Designing a minibinder against adenosylmethionine decarboxylase

An arginine stood out at this site on adenosylmethionine decarboxylase from an Acidobacteriota bacterium: a positive charge on a strand, in a patch otherwise rich in glutamates. All structures and outcomes described here were computed from models of the complex, and none was measured.

Target sequence: MAVGKHIAPLRQSARSGQTRRHVLIDAWGSPAERLDDAEGIRALLERVVNVLGATLLDLSLRRFSPQGVTAVAMLAESHLAVHTWPELNYFAADLFYCGAGDSEKAMQLLVEELGAVEVRQHDVARGYDQRPAPVEAPAPSGGTQ

Starting binder, 63 residues: LRETPMEGALVAPLRGGRYRVSPWDDEENPWKYIIAPARSERELRRVARRHVARFEARRAARR

Predicted complex (target, then binder):
Amino acid sequence: MAVGKHIAPLRQSARSGQTRRHVLIDAWGSPAERLDDAEGIRALLERVVNVLGATLLDLSLRRFSPQGVTAVAMLAESHLAVHTWPELNYFAADLFYCGAGDSEKAMQLLVEELGAVEVRQHDVARGYDQRPAPVEAPAPSGGTQ
Amino acid sequence: LRETPMEGALVAPLRGGRYRVSPWDDEENPWKYIIAPARSERELRRVARRHVARFEARRAARR
């Protein structure tokens, strides 16, 4: 029975009730051959997840014709995704992460190993506590109805 | 990653004689940086100054 698989990576969320971090990356200047190296990307994502200290549940990867790779790592209560456009020397990545590991170090490894030169990073707080202020239901504009 | 202020940027050493160079405003989001080689502190300061100048020019153009 595989009942106990869910227990380990809840420390951060359980302890703090804090928002999860979502790191979005656009990266330019990567060598095309690195961005089209599907097996290299697989190995790199495994290293990134290991640096992060996350539990890898599954890693799906697809090659596109004539080139390009999409890879998605399913992590315990998290994910890491990468999409590459070798023809543009460009990749996009995102990490949705709720654990205590060093997400900056992990994503820096990704960026460096794919040979990016210029990076745009957007850090977004996610979670129930990010709920916008309640919107009072507006009176219908024909409220004389 | 250990960042040091330099020439209006934050710089962090990476492997292979390369550095991450970002604007000093760490509250900016989205956050932009470059990765560039430098063989000496003098060269690193030049890289940092150039990146800050490019960043400031781009910000001014958006106004």
């Amino acid at each position: 029975m595989a009942v106990g698989k869910h227990i380990a990576p809840l420390r951060q969320s359980a302890r703090s009730g804090q928002t999860r971090r979502h790191v979005l990356i656009d990266a330019w200047g990567s060598p095309a051959e690195r961005l089209d190296d599907a097996e290299g990307i697989r190995a790199l994502l495994e290293r990134v997840v290991n640096v992060l200290g996350a539990t890898l549940l599954d890693l799906s990867l697809r090659r596109f014709s004539p080139q390009g790779v999409t890879a998605v790592a399913m992590l315990a209560e998290s994910h890491l995704a990468v999409h590459t456009w070798p023809e543009l020397n460009y990749f996009a990545a995102d990490l949705f992460y709720c654990g205590a590991g060093d997400s900056e170090k992990a994503m820096q490894l990704l960026v460096e190993e794919l040979g990016a030169v210029e990076v745009r990073q957007h850090d977004v707080a996610r979670g129930y506590d990010q709920r916008p202020a309640p919107v009072e239901a507006p009176a219908p504009s024909g409220g004389t109805q | 990653l250990r960042e040091t202020p330099m020439e209006g940027a934050l710089v962090a050493p990476l492997r292979g004689g390369r550095y991450r160079v970002s604007p000093w405003d760490d509250e900016e989001n989205p956050w932009k940086y470059i990765i560039a080689p430098a063989r000496s502190e003098r060269e690193l300061r030049r890289v940092a100054r150039r990146h800050v100048a490019r960043f400031e020019a781009r910000r001014a153009a958006r106004r």

The binder's fourth strand paired with the target strand running from Val117 to Asp123, which carried that arginine, Arg120. Other binder side chains reached Glu104, Gln108 and Glu112 on a target helix. Every edit was made in the binder, and each variant was compared with its parent, the best design up to that point.

Leu14Ala was predicted to diminish binding. Leucine, on the second strand, had rested against the target's Gln108 and Glu112, and the alanine variant could not be placed reliably. A methyl group probably covered too little of the helix.

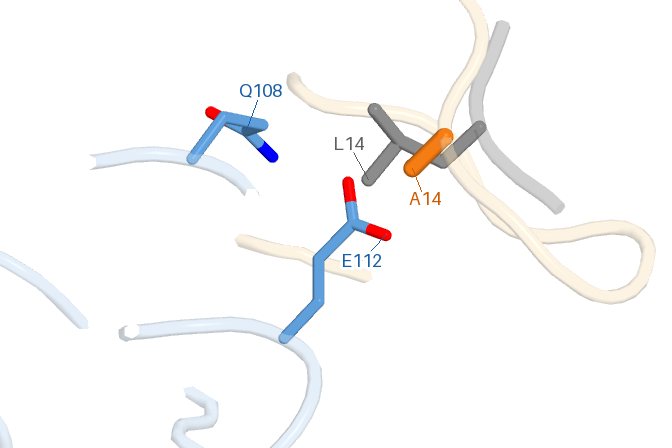
Leu14Ala beside target Gln108 and Glu112, with the old side chain gray, the new one orange and target residues blue. In every panel, a dashed line is a polar contact in that particular model; the text follows the consensus of the predictions, so the two can differ.

Trp31Ser was predicted to be neutral and was not kept. This fourth-strand position lost its packing against the target's Gln121 but retained the backbone hydrogen bond to it, suggesting that the large indole ring added little.

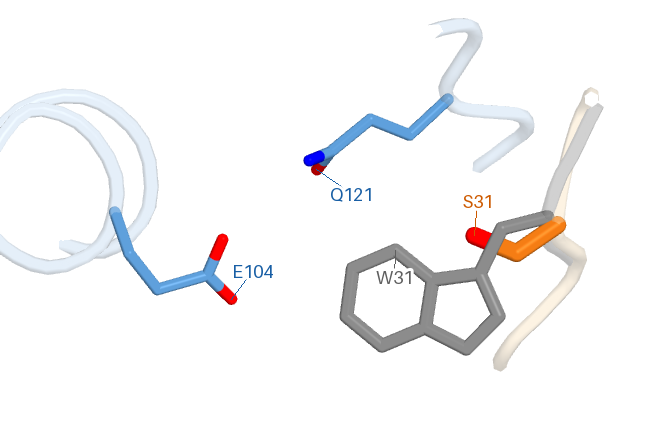
Trp31Ser with target Glu104 and Gln121.

With Ile35Phe, the modelled interaction got much weaker. Isoleucine had paired its backbone with the target's Val117, whereas the variant had no dependable binding position. Beta-branched residues suit strands, and a bulky ring may have crowded this end of the pairing.

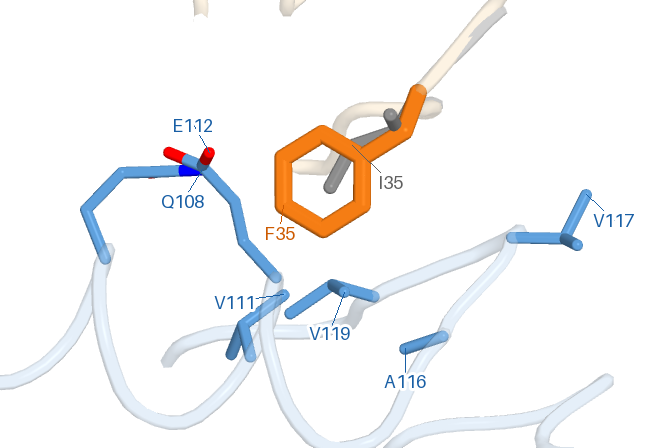
Ile35Phe laid onto the parent's pose, with target Gln108, Val111, Glu112, Ala116, Val117 and Val119.

Tyr33Glu was expected to hurt badly. Within the paired strand, tyrosine had lain against the target's Val119, shared a backbone hydrogen bond with it, and hydrogen-bonded to Gln108. No convincing complex emerged with glutamate, plausibly because a charge replaced an aromatic ring over a nonpolar surface.

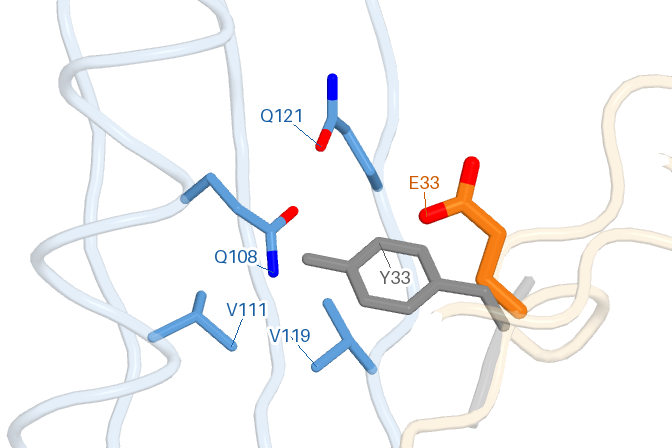
Tyr33Glu laid onto the parent's pose, with target Gln108, Val111, Val119 and Gln121.

Leu1Ile left predicted binding about the same, so the starting design remained the parent. In the N-terminal loop, leucine had touched the target's Gln108, and isoleucine reached Glu104 as well. Either aliphatic side chain seemed adequate there.

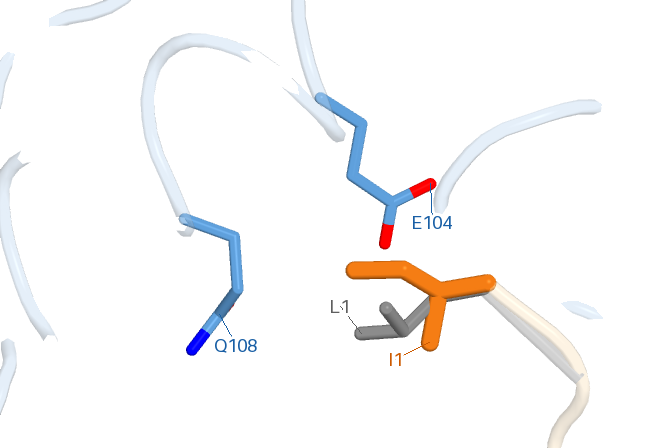
Leu1Ile with target Glu104 and Gln108, the old binder laid onto the new pose.

Lys32Ala and Phe55His together were predicted to boost binding, and this variant became the parent. Lysine on the fourth strand had leaned on the target's Arg120, while alanine only grazed Val119 and Arg120. Position 55, in the binder's helix, made no lasting target contact with either side chain. Elsewhere, binder Asn29 gained packing against target Asp123, and binder Leu14 lost its contact with target Gln108. Removing a positive charge near Arg120 might have helped, but this variant could not separate the two edits.

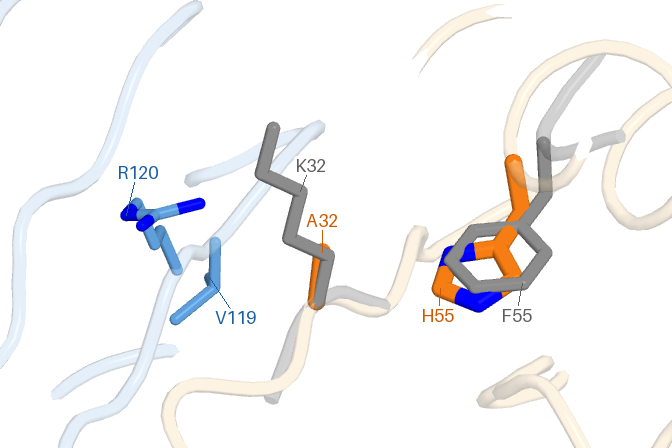
Lys32Ala and Phe55His, with target Val119 and Arg120.

Pro30Ala was predicted to be beneficial and was carried forward. Like proline, alanine sat against the target's Arg120 and His122, but its neighbors rearranged. Binder Asp25 gained a salt bridge to Arg120, and binder Glu28 a backbone hydrogen bond to His122. Meanwhile, binder Asn29 let go of target Asp123, and binder Trp31 lost its packing with target Gln121. Relieving proline's backbone constraint may have let the strand settle more comfortably.

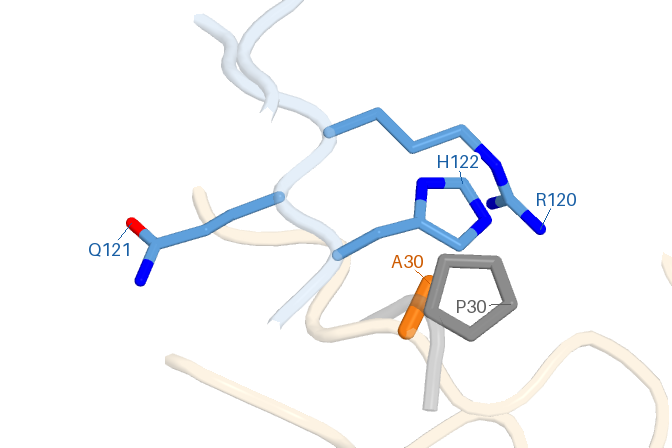
Pro30Ala with target Arg120, Gln121 and His122.

The Asn29Phe variant was predicted to bind far more weakly. Asparagine, early in the fourth strand, had only brushed the target's His122. Phenylalanine formed a backbone hydrogen bond with target Asp123, which binder Trp31 now touched too, but the binder moved and its Glu28 lost the hydrogen bond to His122. The displacement apparently cost more than the new contacts returned.

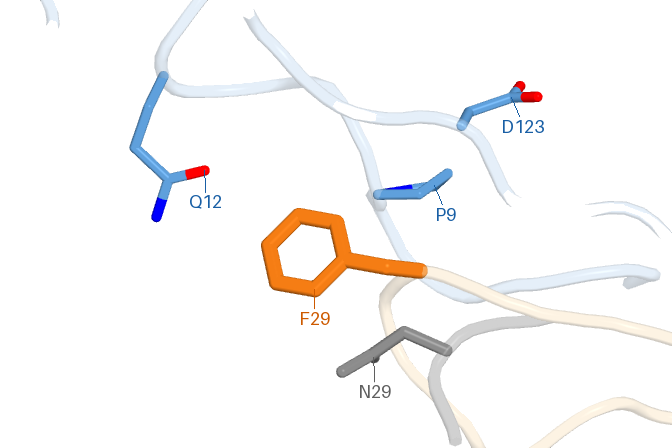
Asn29Phe with target Pro9, Gln12 and Asp123, the old binder laid onto the new pose.

Pro23Val made the modelled interaction stronger and joined the parent. Neither residue at this third-strand position held a steady contact with the target, so the contacts did not explain the gain. Valine favors strands and supplies the backbone NH that proline lacks, so it may have steadied the binder's own sheet.

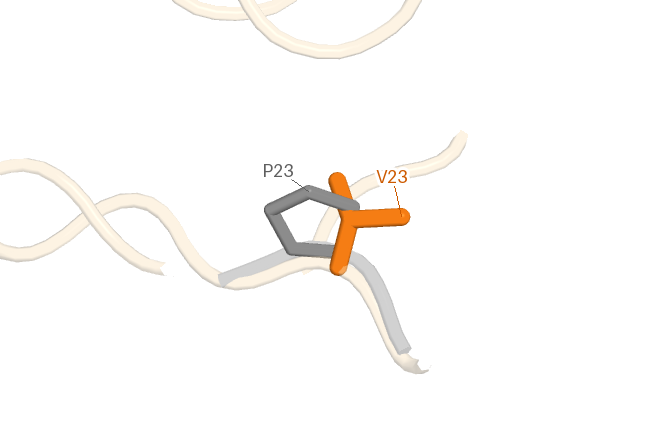
Pro23Val, the old binder laid onto the new pose, with no target residue close enough to draw.

Leu14Gln was predicted to be deleterious. In the parent, leucine lay against the target's Gln108 and Glu112. Glutamine traded that packing for a hydrogen bond to Gln108, and binder Leu1 lost touch with the same residue. Together with the alanine result, this suggested that position 14 needed nonpolar bulk.

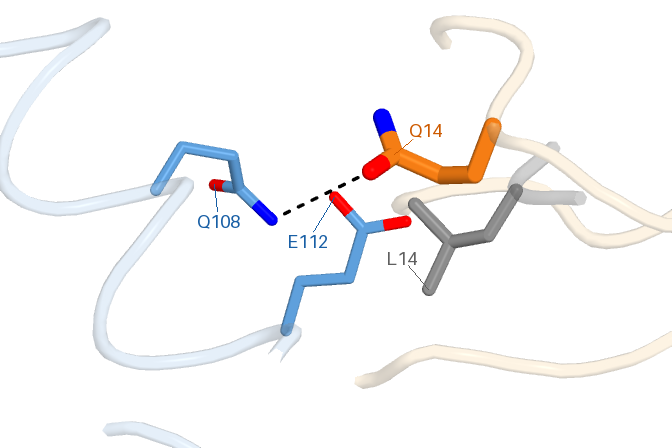
Leu14Gln with target Gln108 and Glu112.

Glu3Ile was expected to hurt binding. The loop glutamate had sat near the target's Glu104, a seemingly unfavorable meeting of like charges. Isoleucine removed it but found no stable contact of its own, and binder Leu1 came away from target Gln108. Disturbing the N-terminal loop may have outweighed any electrostatic relief.

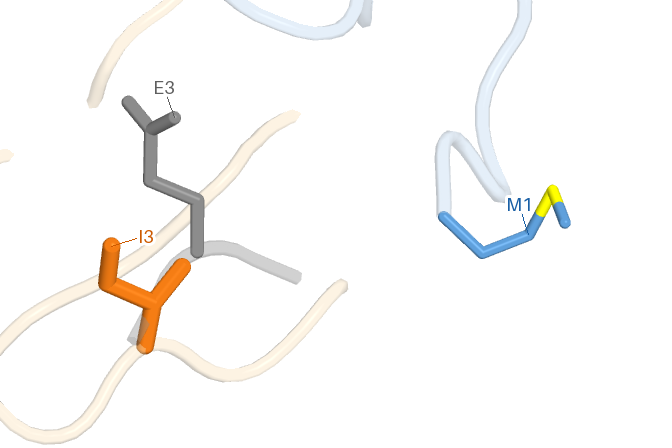
Glu3Ile with target Met1.

Arg20Gln combined with Asp25Asn was predicted to diminish binding sharply. On the third strand, Arg20 had formed a salt bridge with the target's Glu104 and a hydrogen bond with Gln108, while Asp25 had paired with the target's Arg120. The neutral amides kept none of this, and the binder shifted. Its Glu28 took up a salt bridge to Arg120 and its Glu3 left the vicinity of Glu104, without making up the loss. The complementary charges probably mattered, though neither edit was tested alone.

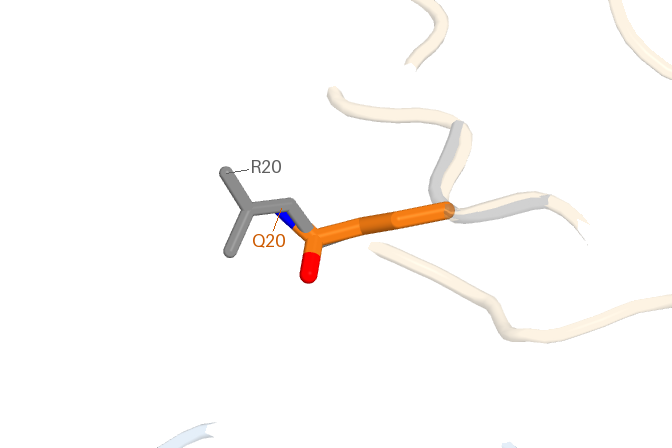
Arg20Gln, the old binder laid onto the new pose, with no target residue close enough to draw.

With Leu14Phe and Arg18Ser, the modelled interaction got weaker. Phenylalanine preserved leucine's contacts with the target's Gln108 and Glu112, but serine, on the third strand, gave up arginine's salt bridge to Glu112. The binder repositioned, bringing its Arg15 against target Glu112, its Ile35 against target Val117, and its Glu28 into a salt bridge with target Arg120. The lost charge pair was a plausible cause, but the larger ring could also have contributed.

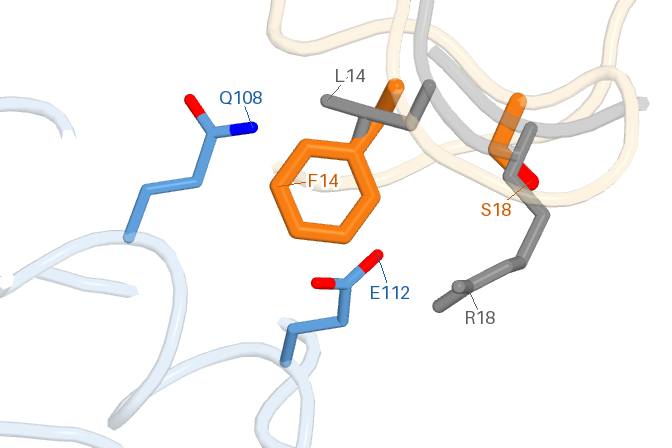
Leu14Phe and Arg18Ser, with target Gln108 and Glu112.

Tyr33Asp was predicted to be strongly deleterious. In this parent, tyrosine still covered the target's Val119 and paired with its backbone, and with aspartate the binder's placement became uncertain. Both acidic replacements thus pointed to a poor match between a carboxylate and this nonpolar spot, to a need for the ring, or to both.

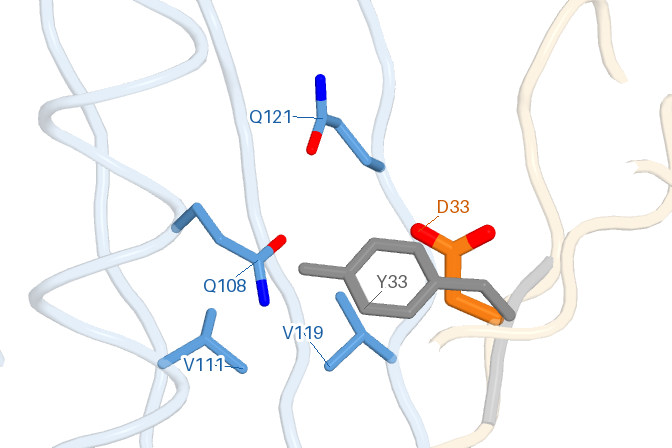
Tyr33Asp laid onto the parent's pose, with target Gln108, Val111, Val119 and Gln121.

Ala48Val was expected to make little difference and was not adopted. Neither side chain at this helix position engaged the target consistently. A salt bridge between binder Arg15 and target Glu112 disappeared at no evident cost.

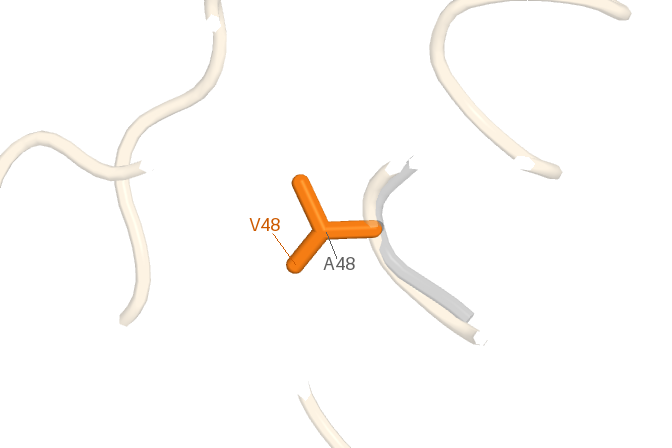
Ala48Val, with no target residue close enough to draw.

Ala32Lys, which restored the original residue, was predicted to be neutral, so alanine stayed. Where alanine had skimmed the target's Val119, lysine again rested against Arg120. That arginine switched its salt bridge from binder Asp25 to binder Glu28 and was no longer close to binder Arg62. The result cautioned against crediting Lys32Ala for the earlier paired gain, though it did not establish Phe55His as the cause, since two prolines had been replaced in between.

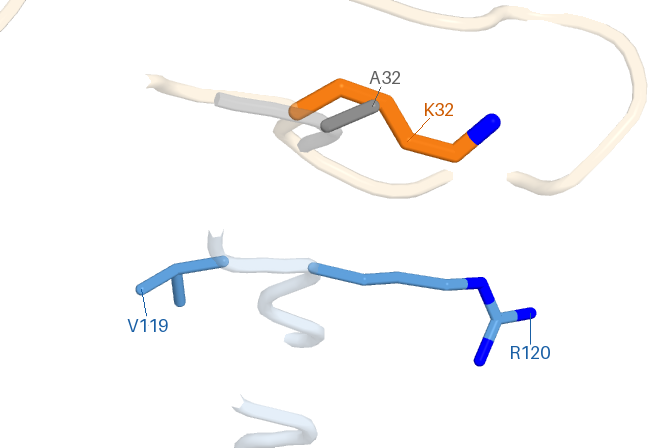
Ala32Lys with target Val119 and Arg120.

The best design overall carried Pro23Val, Pro30Ala, Lys32Ala and Phe55His. It was predicted to bind far more tightly than the start, with a confidently modelled interface.

Final sequence: LRETPMEGALVAPLRGGRYRVSVWDDEENAWAYIIAPARSERELRRVARRHVARHEARRAARR

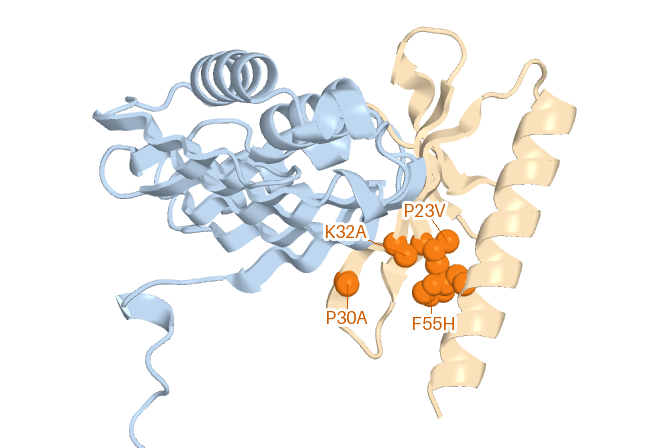
The whole final complex, with the target pale blue, the binder pale orange and side chains that differ from the start as orange spheres.

The predictions favored a binder that paired with the target's strand, joining the backbones of binder positions 31, 33 and 35 to target Gln121, Val119 and Val117. Along that strand they preferred tyrosine at 33 and isoleucine at 35, while 31 tolerated serine and 32 accepted alanine or lysine. Alanine at 30 and valine at 23 were each preferred to proline. Against the target helix, they favored a sizeable nonpolar residue, leucine, at binder position 14. They also appeared to favor complementary charges, with binder Arg18, Arg20 and Asp25 facing target Glu112, Glu104 and Arg120, although that evidence came only from paired edits.

The predictions argued against acidic residues at binder position 33, phenylalanine at 29 or 35, small or polar residues at 14, isoleucine in place of Glu3, and neutralizing Arg20 and Asp25 together.